# Editing a minibinder against an FHIPEP family protein

The target is an FHIPEP family type III secretion protein from Pseudomonadota.

Target sequence: STAWSSITAGTGRLPAVMLDHAVEQLIRQSIRATPAGNFLALPPEQANQLVEQVERIVEDQARHPLAVVASMDVRRYVRRMIEARLDWLEVYSFQELGADVQLQPIGRVIA

Starting binder: NPMVETFGLIVILVVYLIDEMKKNGSNDKEIIKELIEIIKEGIEAGIELIKILKNGASKEKKKKLRIKLQYILSKILVLIVKYEEKQQ

Predicted starting complex, target first:
Amino acid sequence: STAWSSITAGTGRLPAVMLDHAVEQLIRQSIRATPAGNFLALPPEQANQLVEQVERIVEDQARHPLAVVASMDVRRYVRRMIEARLDWLEVYSFQELGADVQLQPIGRVIA
Amino acid sequence: NPMVETFGLIVILVVYLIDEMKKNGSNDKEIIKELIEIIKEGIEAGIELIKILKNGASKEKKKKLRIKLQYILSKILVLIVKYEEKQQ
């Protein structure tokens, strides 16, 4: 099936959790290279506050269609940050979604 | 298994920090204390992981361990950054 149809459950609309610019910059500033690869070195208390915001935003939503949408360079770190608590929640970048997906912002994570 | 992978990363990063501190002759008491605490937490989580791999566990118990492992990983990553900043 098309990625567009699967992502939106055939509606063309995607309810989306957005990240404030300051949150994306915090993530970028916290990426560290190690011998095992690049990882997000964010203090656990700070990471918890961000994940709690996502949890609150999605609490009353159907689980599909639903996603976090982030810039391409931070997407995988956002997925890593939330996956332990929200393993069911997809994270996409704008590039993955294509022009035909209508984002419905349902909340914004702030720093 | 994502929990095994996360535990492996924790071990790799702990060993990395130990090796770096040995290479640089560092005996920073604060860093060492935090590292010991992380190692203790890692051992406890590792024992729990082994039990789950052998005996299975509820979804809730697995989720709690996933969260604990992610927390420990975050702690070692932050400690590495703290150590590196002190070297400059």

All structures and binding changes here are computed predictions, not measurements.

## Around the target's Pro44 and Phe39

The first mutant combines S74I and K75W on binder helix 3, where Ser74 rests against the target's Pro44 and Lys75 grazes it. The pair is expected to hurt badly. No reliable binding pose emerges, perhaps because the bulkier side chains don't fit, though either edit could be responsible.

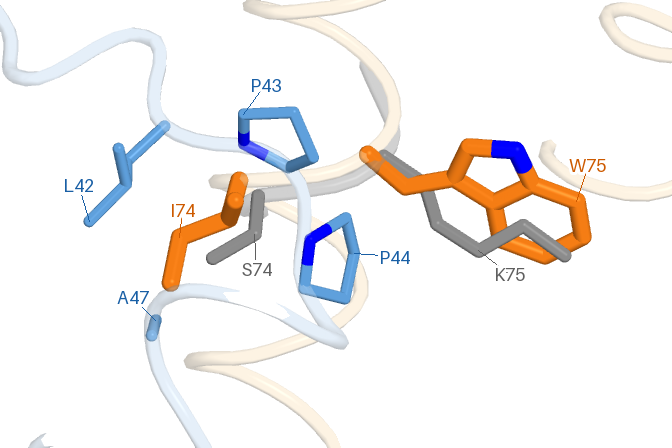
S74I and K75W near the target's Pro43 and Pro44, with old side chains gray, new ones orange and target residues blue. These views use one predicted model apiece and draw its polar contacts as dashes; the discussion ignores those that don't recur across predictions.

On helix 1, L9E replaces a leucine lying against the target's Phe39. This mutant ranks far higher and becomes the working design. Glu9 keeps that contact and adds a salt bridge to the target's Arg80, the likely source of the gain. The binder's Thr6 now also hydrogen-bonds to Arg80, while its Ile12 and Leu13 meet the target's Ala36.

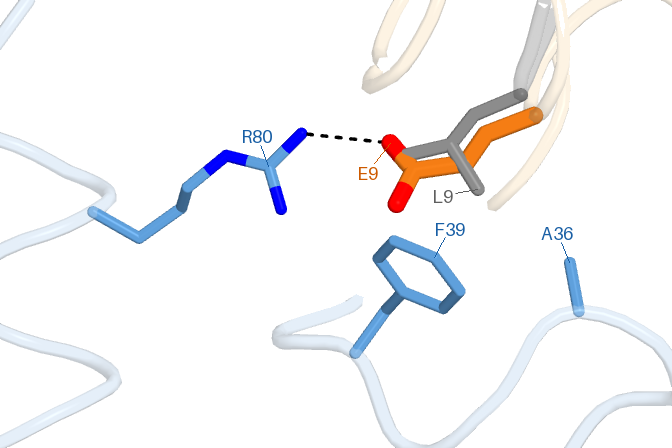
L9E with the target's Ala36, Phe39 and Arg80.

## Along the target's Arg80 helix

I67W puts tryptophan in place of an isoleucine nestled against the target's Ala84 and Arg85. It underperforms heavily in silico. The ring touches only Arg85, and the binder's Lys63 and Arg66 lose hydrogen bonds to the target backbone, suggesting that its bulk pushes the helices apart.

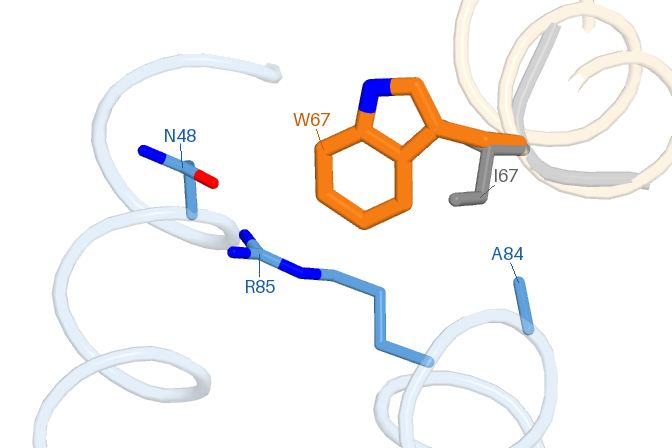
I67W beside the target's Ala84 and Arg85.

E9D shortens the glutamate contacting the target's Phe39 and Arg80, while Q70K replaces a glutamine skimming its Arg80 and Ala84. Together they rank far lower. Lys70 bonds to the target's Glu83 and the Arg80 backbone, but binder positions 6 and 9 lose their bonds to Arg80. Shorter reach or the added positive charge could be to blame.

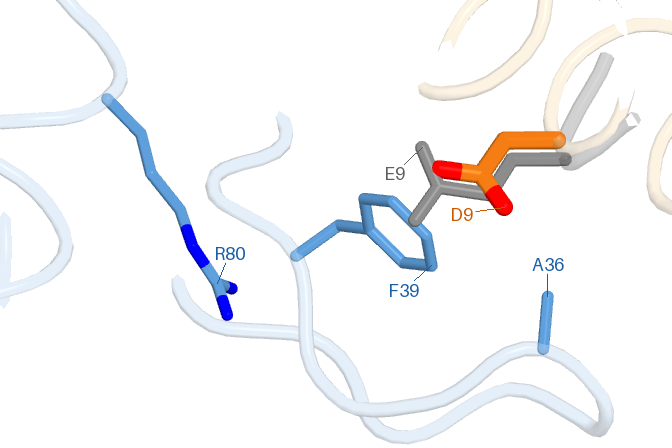
E9D with the target's Phe39 and Arg80.

E5K and K64E reverse the charges of two binder residues with no steady target contact. The combination is predicted to be helpful, and both edits join the working design. The contacts don't explain why: Glu64 has no steady partner, and Lys5 sits near the like-charged Arg80 of the target.

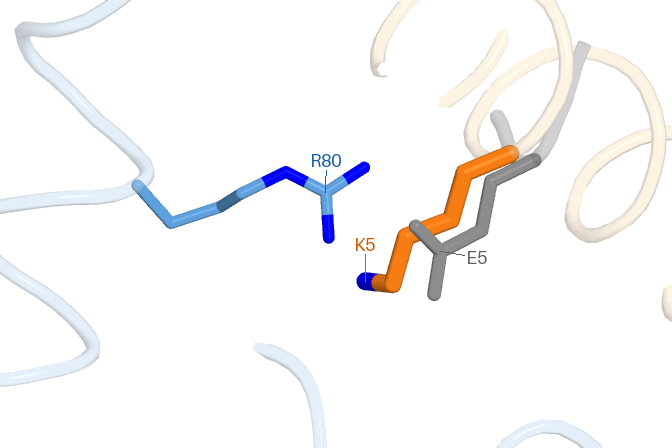
E5K near the target's Arg80.

## Beside the target's prolines

Y71R swaps out a tyrosine that leans on the target's Pro44. The ranking hardly moves, so the binder keeps Tyr71. Arginine preserves the contact and adds a salt bridge to the target's Glu45, which may be too exposed to water to contribute much.

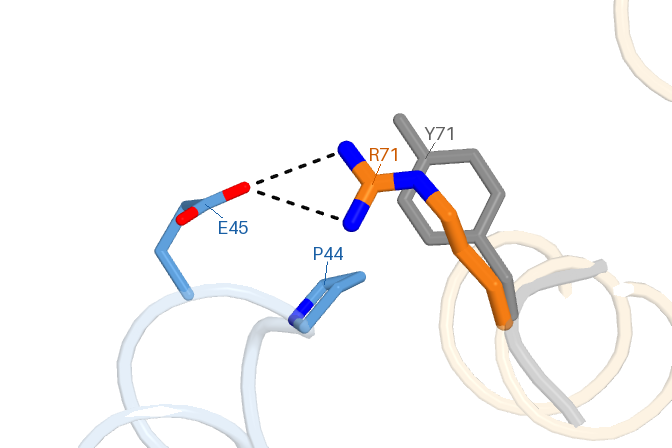
Y71R with the target's Pro44 and Glu45.

The next mutant carries E9F, L73I and S74T. Glu9 contacts the target's Ala36, Phe39 and Arg80, Leu73 touches its Phe39, and Ser74 its Pro44. The trio is predicted to be very harmful, leaving no dependable pose. Phenylalanine cannot form a salt bridge, though the two beta-branched replacements could also strain helix 3.

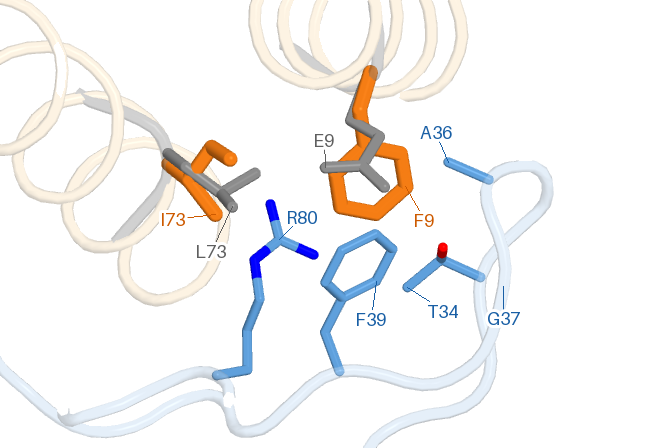
E9F and L73I laid onto the earlier design's pose, near the target's Phe39 and Arg80.

I12Y and Y16L move a tyrosine along helix 1, where Ile12 touches the target's Pro35 and Ala36 and Tyr16 covers that same proline. The result ranks much lower. Tyr12 retains only Ala36, Leu16 hardly reaches Pro35, and the binder's Leu13 and Leu73 lose contacts too. This target loop seems sensitive to side-chain shape.

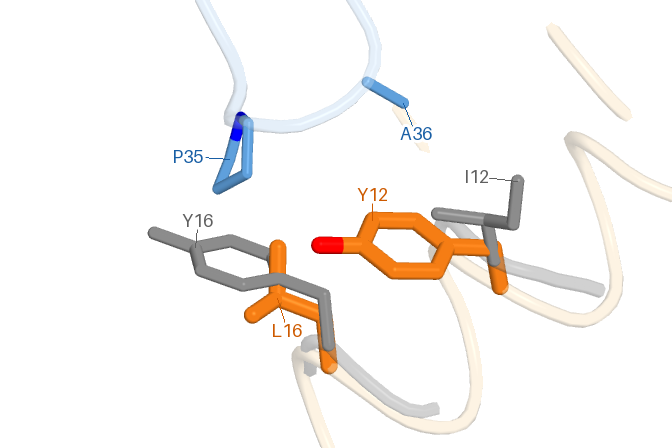
I12Y and Y16L against the target's Pro35 and Ala36.

## Charges around the target's Arg80 and Glu83

E9R reverses the charge paired with the target's Arg80. With it come K75L, at a lysine brushing the target's Pro44, and V78Q, at a valine against its Pro43. This set is expected to hurt greatly. Leu75 stays peripheral and Gln78 bonds to the backbone of the target's Ala41, but Arg9 now faces Arg80 and the binder's Thr6 loses its hydrogen bond. Repulsion is a plausible cause.

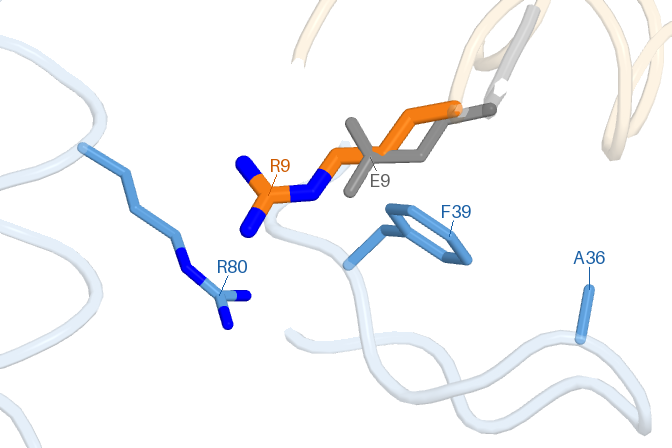
E9R with the target's Phe39 and Arg80.

G25K, R66Y and Q70E come next. The binder's Gly25 has no steady contact, its Arg66 bonds to the target's Asp87 and Ala84 backbone, and its Gln70 grazes the target's Arg80 and Ala84. The mutant outperforms the working design in silico, and all three edits carry forward. Lys25 stays unengaged, Tyr66 rests on Ala84 and hydrogen-bonds to the target's Glu83, and Glu70 forms a salt bridge with Arg80. A second acid beside that arginine may explain the gain, though no edit is isolated.

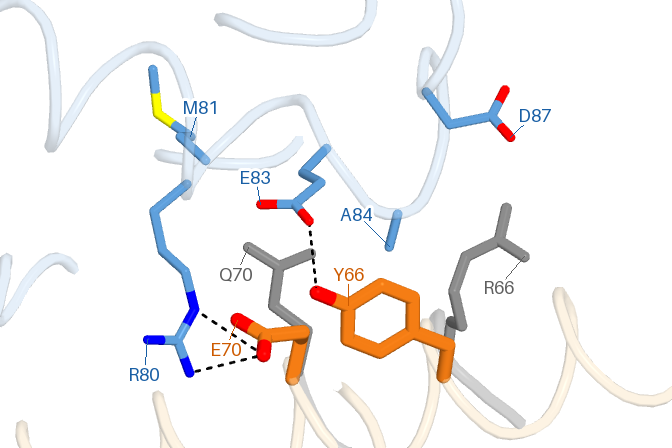
R66Y and Q70E with the target's Arg80, Glu83, Ala84 and Asp87.

E70T replaces that new partner of the target's Arg80, and L73V trims a leucine touching its Phe39. The pair ranks far lower. Val73 still reaches Phe39, but Thr70 makes no salt bridge and the binder's Leu13 slips off the target's Ala36. The missing charge is the likelier cause.

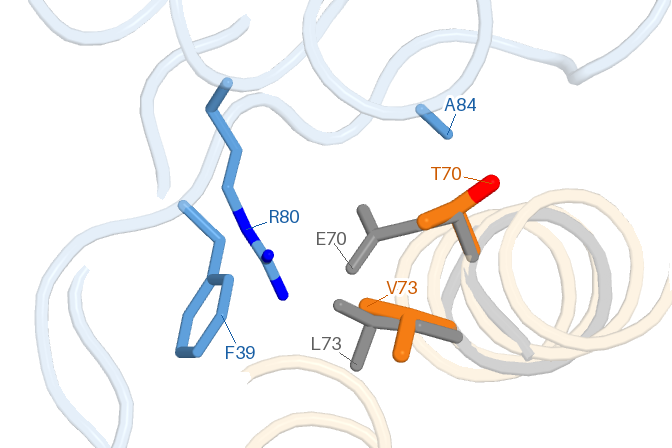
E70T and L73V near the target's Phe39, Arg80 and Ala84.

Y66R restores arginine where tyrosine contacts the target's Glu83 and Ala84. It is predicted to be harmless but no help, and Tyr66 stays. Arginine also touches Ala84 and pairs with Glu83, so the earlier gain probably owed little to R66Y.

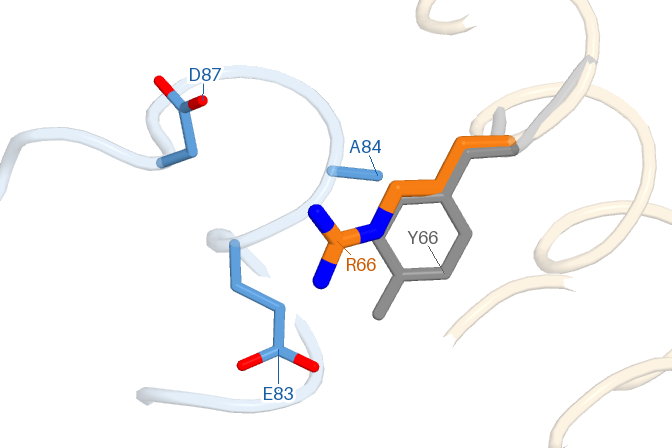
Y66R beside the target's Glu83 and Ala84.

## From the target's Thr34 to Ala41

E9D returns, now with L13I. Glu9 contacts the target's Phe39 and Arg80, and Leu13 its Thr34 and Ala36. This mutant underperforms in silico. Yet Asp9 holds the salt bridge this time, and Ile13 keeps its contacts and adds Phe39, so the contacts offer no clear explanation.

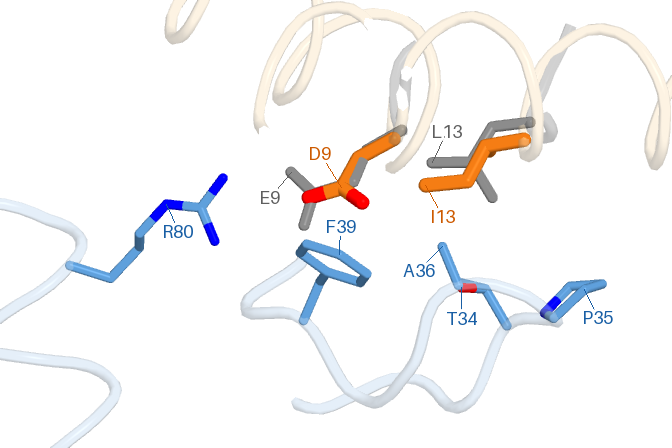
E9D and L13I with the target's Thr34, Ala36, Phe39 and Arg80.

L77V shrinks a leucine lying on the target's Phe39 and Ala41. It ranks about level and is not kept. Valine reaches both residues, and the binder's Leu13 and Val78 gain contacts as its Ile12 leaves the target's Pro35. The interface apparently adjusts to a smaller nonpolar group.

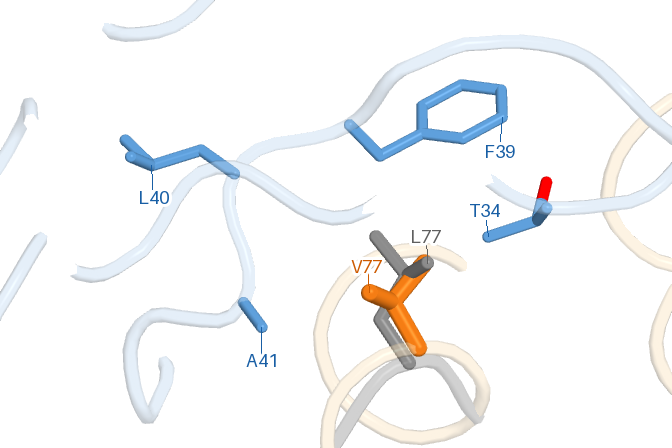
L77V against the target's Phe39 and Ala41.

Y66H, Y71E and L77Q span helix 3. Tyr66 meets the target's Glu83 and Ala84, Tyr71 its Pro44, and Leu77 its Phe39 and Ala41. The edits are expected to hurt severely. His66 loses Glu83, Glu71 disengages and Gln77 loses Ala41, while the binder's Glu9 and Ile12 also shed packing. Despite some new contacts elsewhere, polar groups probably suit these nonpolar patches poorly.

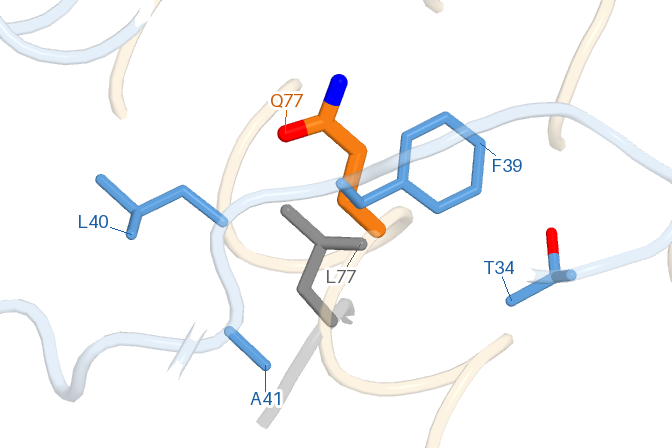
L77Q near the target's Phe39 and Ala41.

T6D and E70N alter two partners of the target's Arg80, while L13V shortens the leucine on its Thr34 and Ala36. The mutant ranks far below the working design. Asp6 gains a salt bridge to Arg80, but that apparently cannot compensate for Val13 and Asn70 scarcely reaching the target.

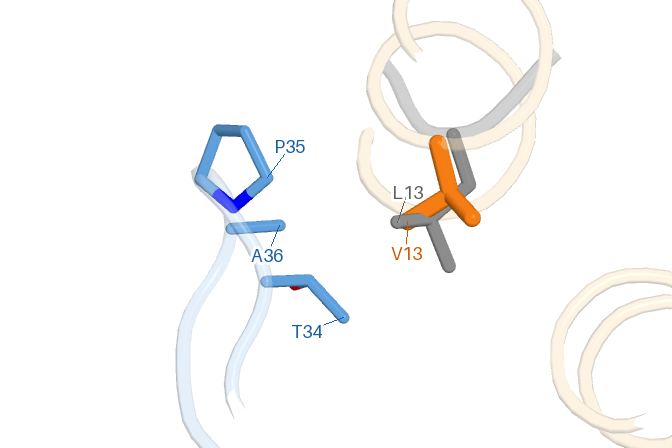
L13V with the target's Thr34, Pro35 and Ala36.

## Facing the target's Ala84 and Arg85

I67T changes the isoleucine on the target's Ala84 and Arg85, and E70D shortens the glutamate paired with its Arg80. Together they are predicted to be very harmful. Asp70 keeps the salt bridge, but Thr67 makes only glancing contact and the binder's Tyr66 loses its hydrogen bond, pointing to lost packing as a likely cause.

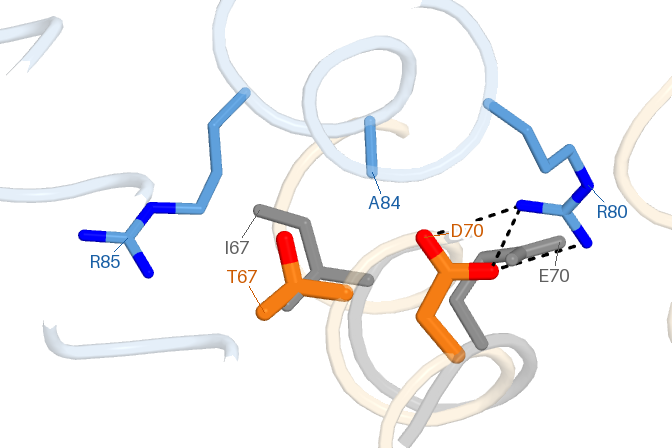
I67T and E70D with the target's Arg80, Ala84 and Arg85.

I12K, I67Y and E70K replace the isoleucine on the target's Pro35 and Ala36, the one on its Ala84 and Arg85, and a glutamate paired with its Arg80. This mutant underperforms sharply in silico and cannot be placed on the target with confidence. Charge repulsion, crowding and lost nonpolar contact could each contribute.

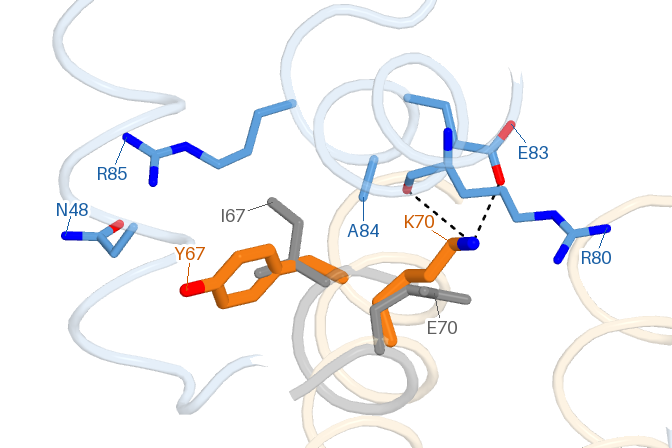
I67Y and E70K near the target's Arg80, Ala84 and Arg85.

## What this target wants

The best design carries E5K, L9E, G25K, K64E, R66Y and Q70E. It ranks far above the start, with a confidently predicted interface.

Final binder: NPMVKTFGEIVILVVYLIDEMKKNKSNDKEIIKELIEIIKEGIEAGIELIKILKNGASKEKKKELYIKLEYILSKILVLIVKYEEKQQ

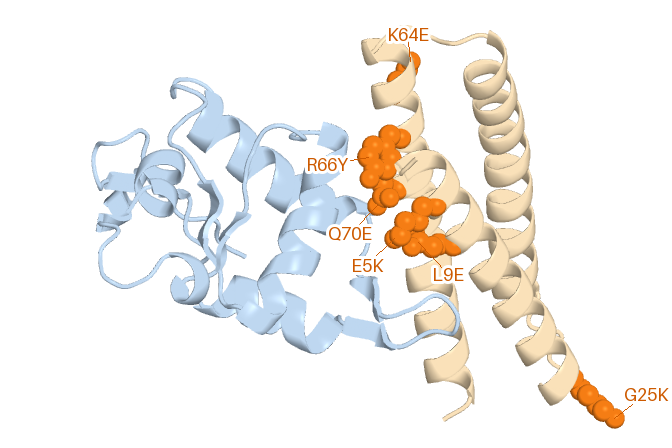
The final complex, with the target pale blue, the binder pale orange and side chains that differ from the start as orange spheres.

The predictions favor glutamates at binder positions 9 and 70, both paired with the target's Arg80, which also hydrogen-bonds to the binder's Thr6. The evidence is strongest for Glu9, whose benefit appears in a single edit.

They also favor closely fitted packing. On helix 1, Ile12, Leu13 and Tyr16 cover the target's loop from Thr34 to Ala36. On helix 3, a medium-sized nonpolar Ile67 fits the target's Ala84 and Arg85, Leu73 and Leu77 meet its Phe39, and Tyr71 and the small Ser74 meet its Pro44. Arginine is tolerated at binder position 66 or 71, as is valine at 77.

The predictions argue against tryptophan at binder position 67. Less directly, since the edits come in groups, they also discourage shortening, neutralizing or reversing either glutamate, and putting polar side chains on the nonpolar contacts.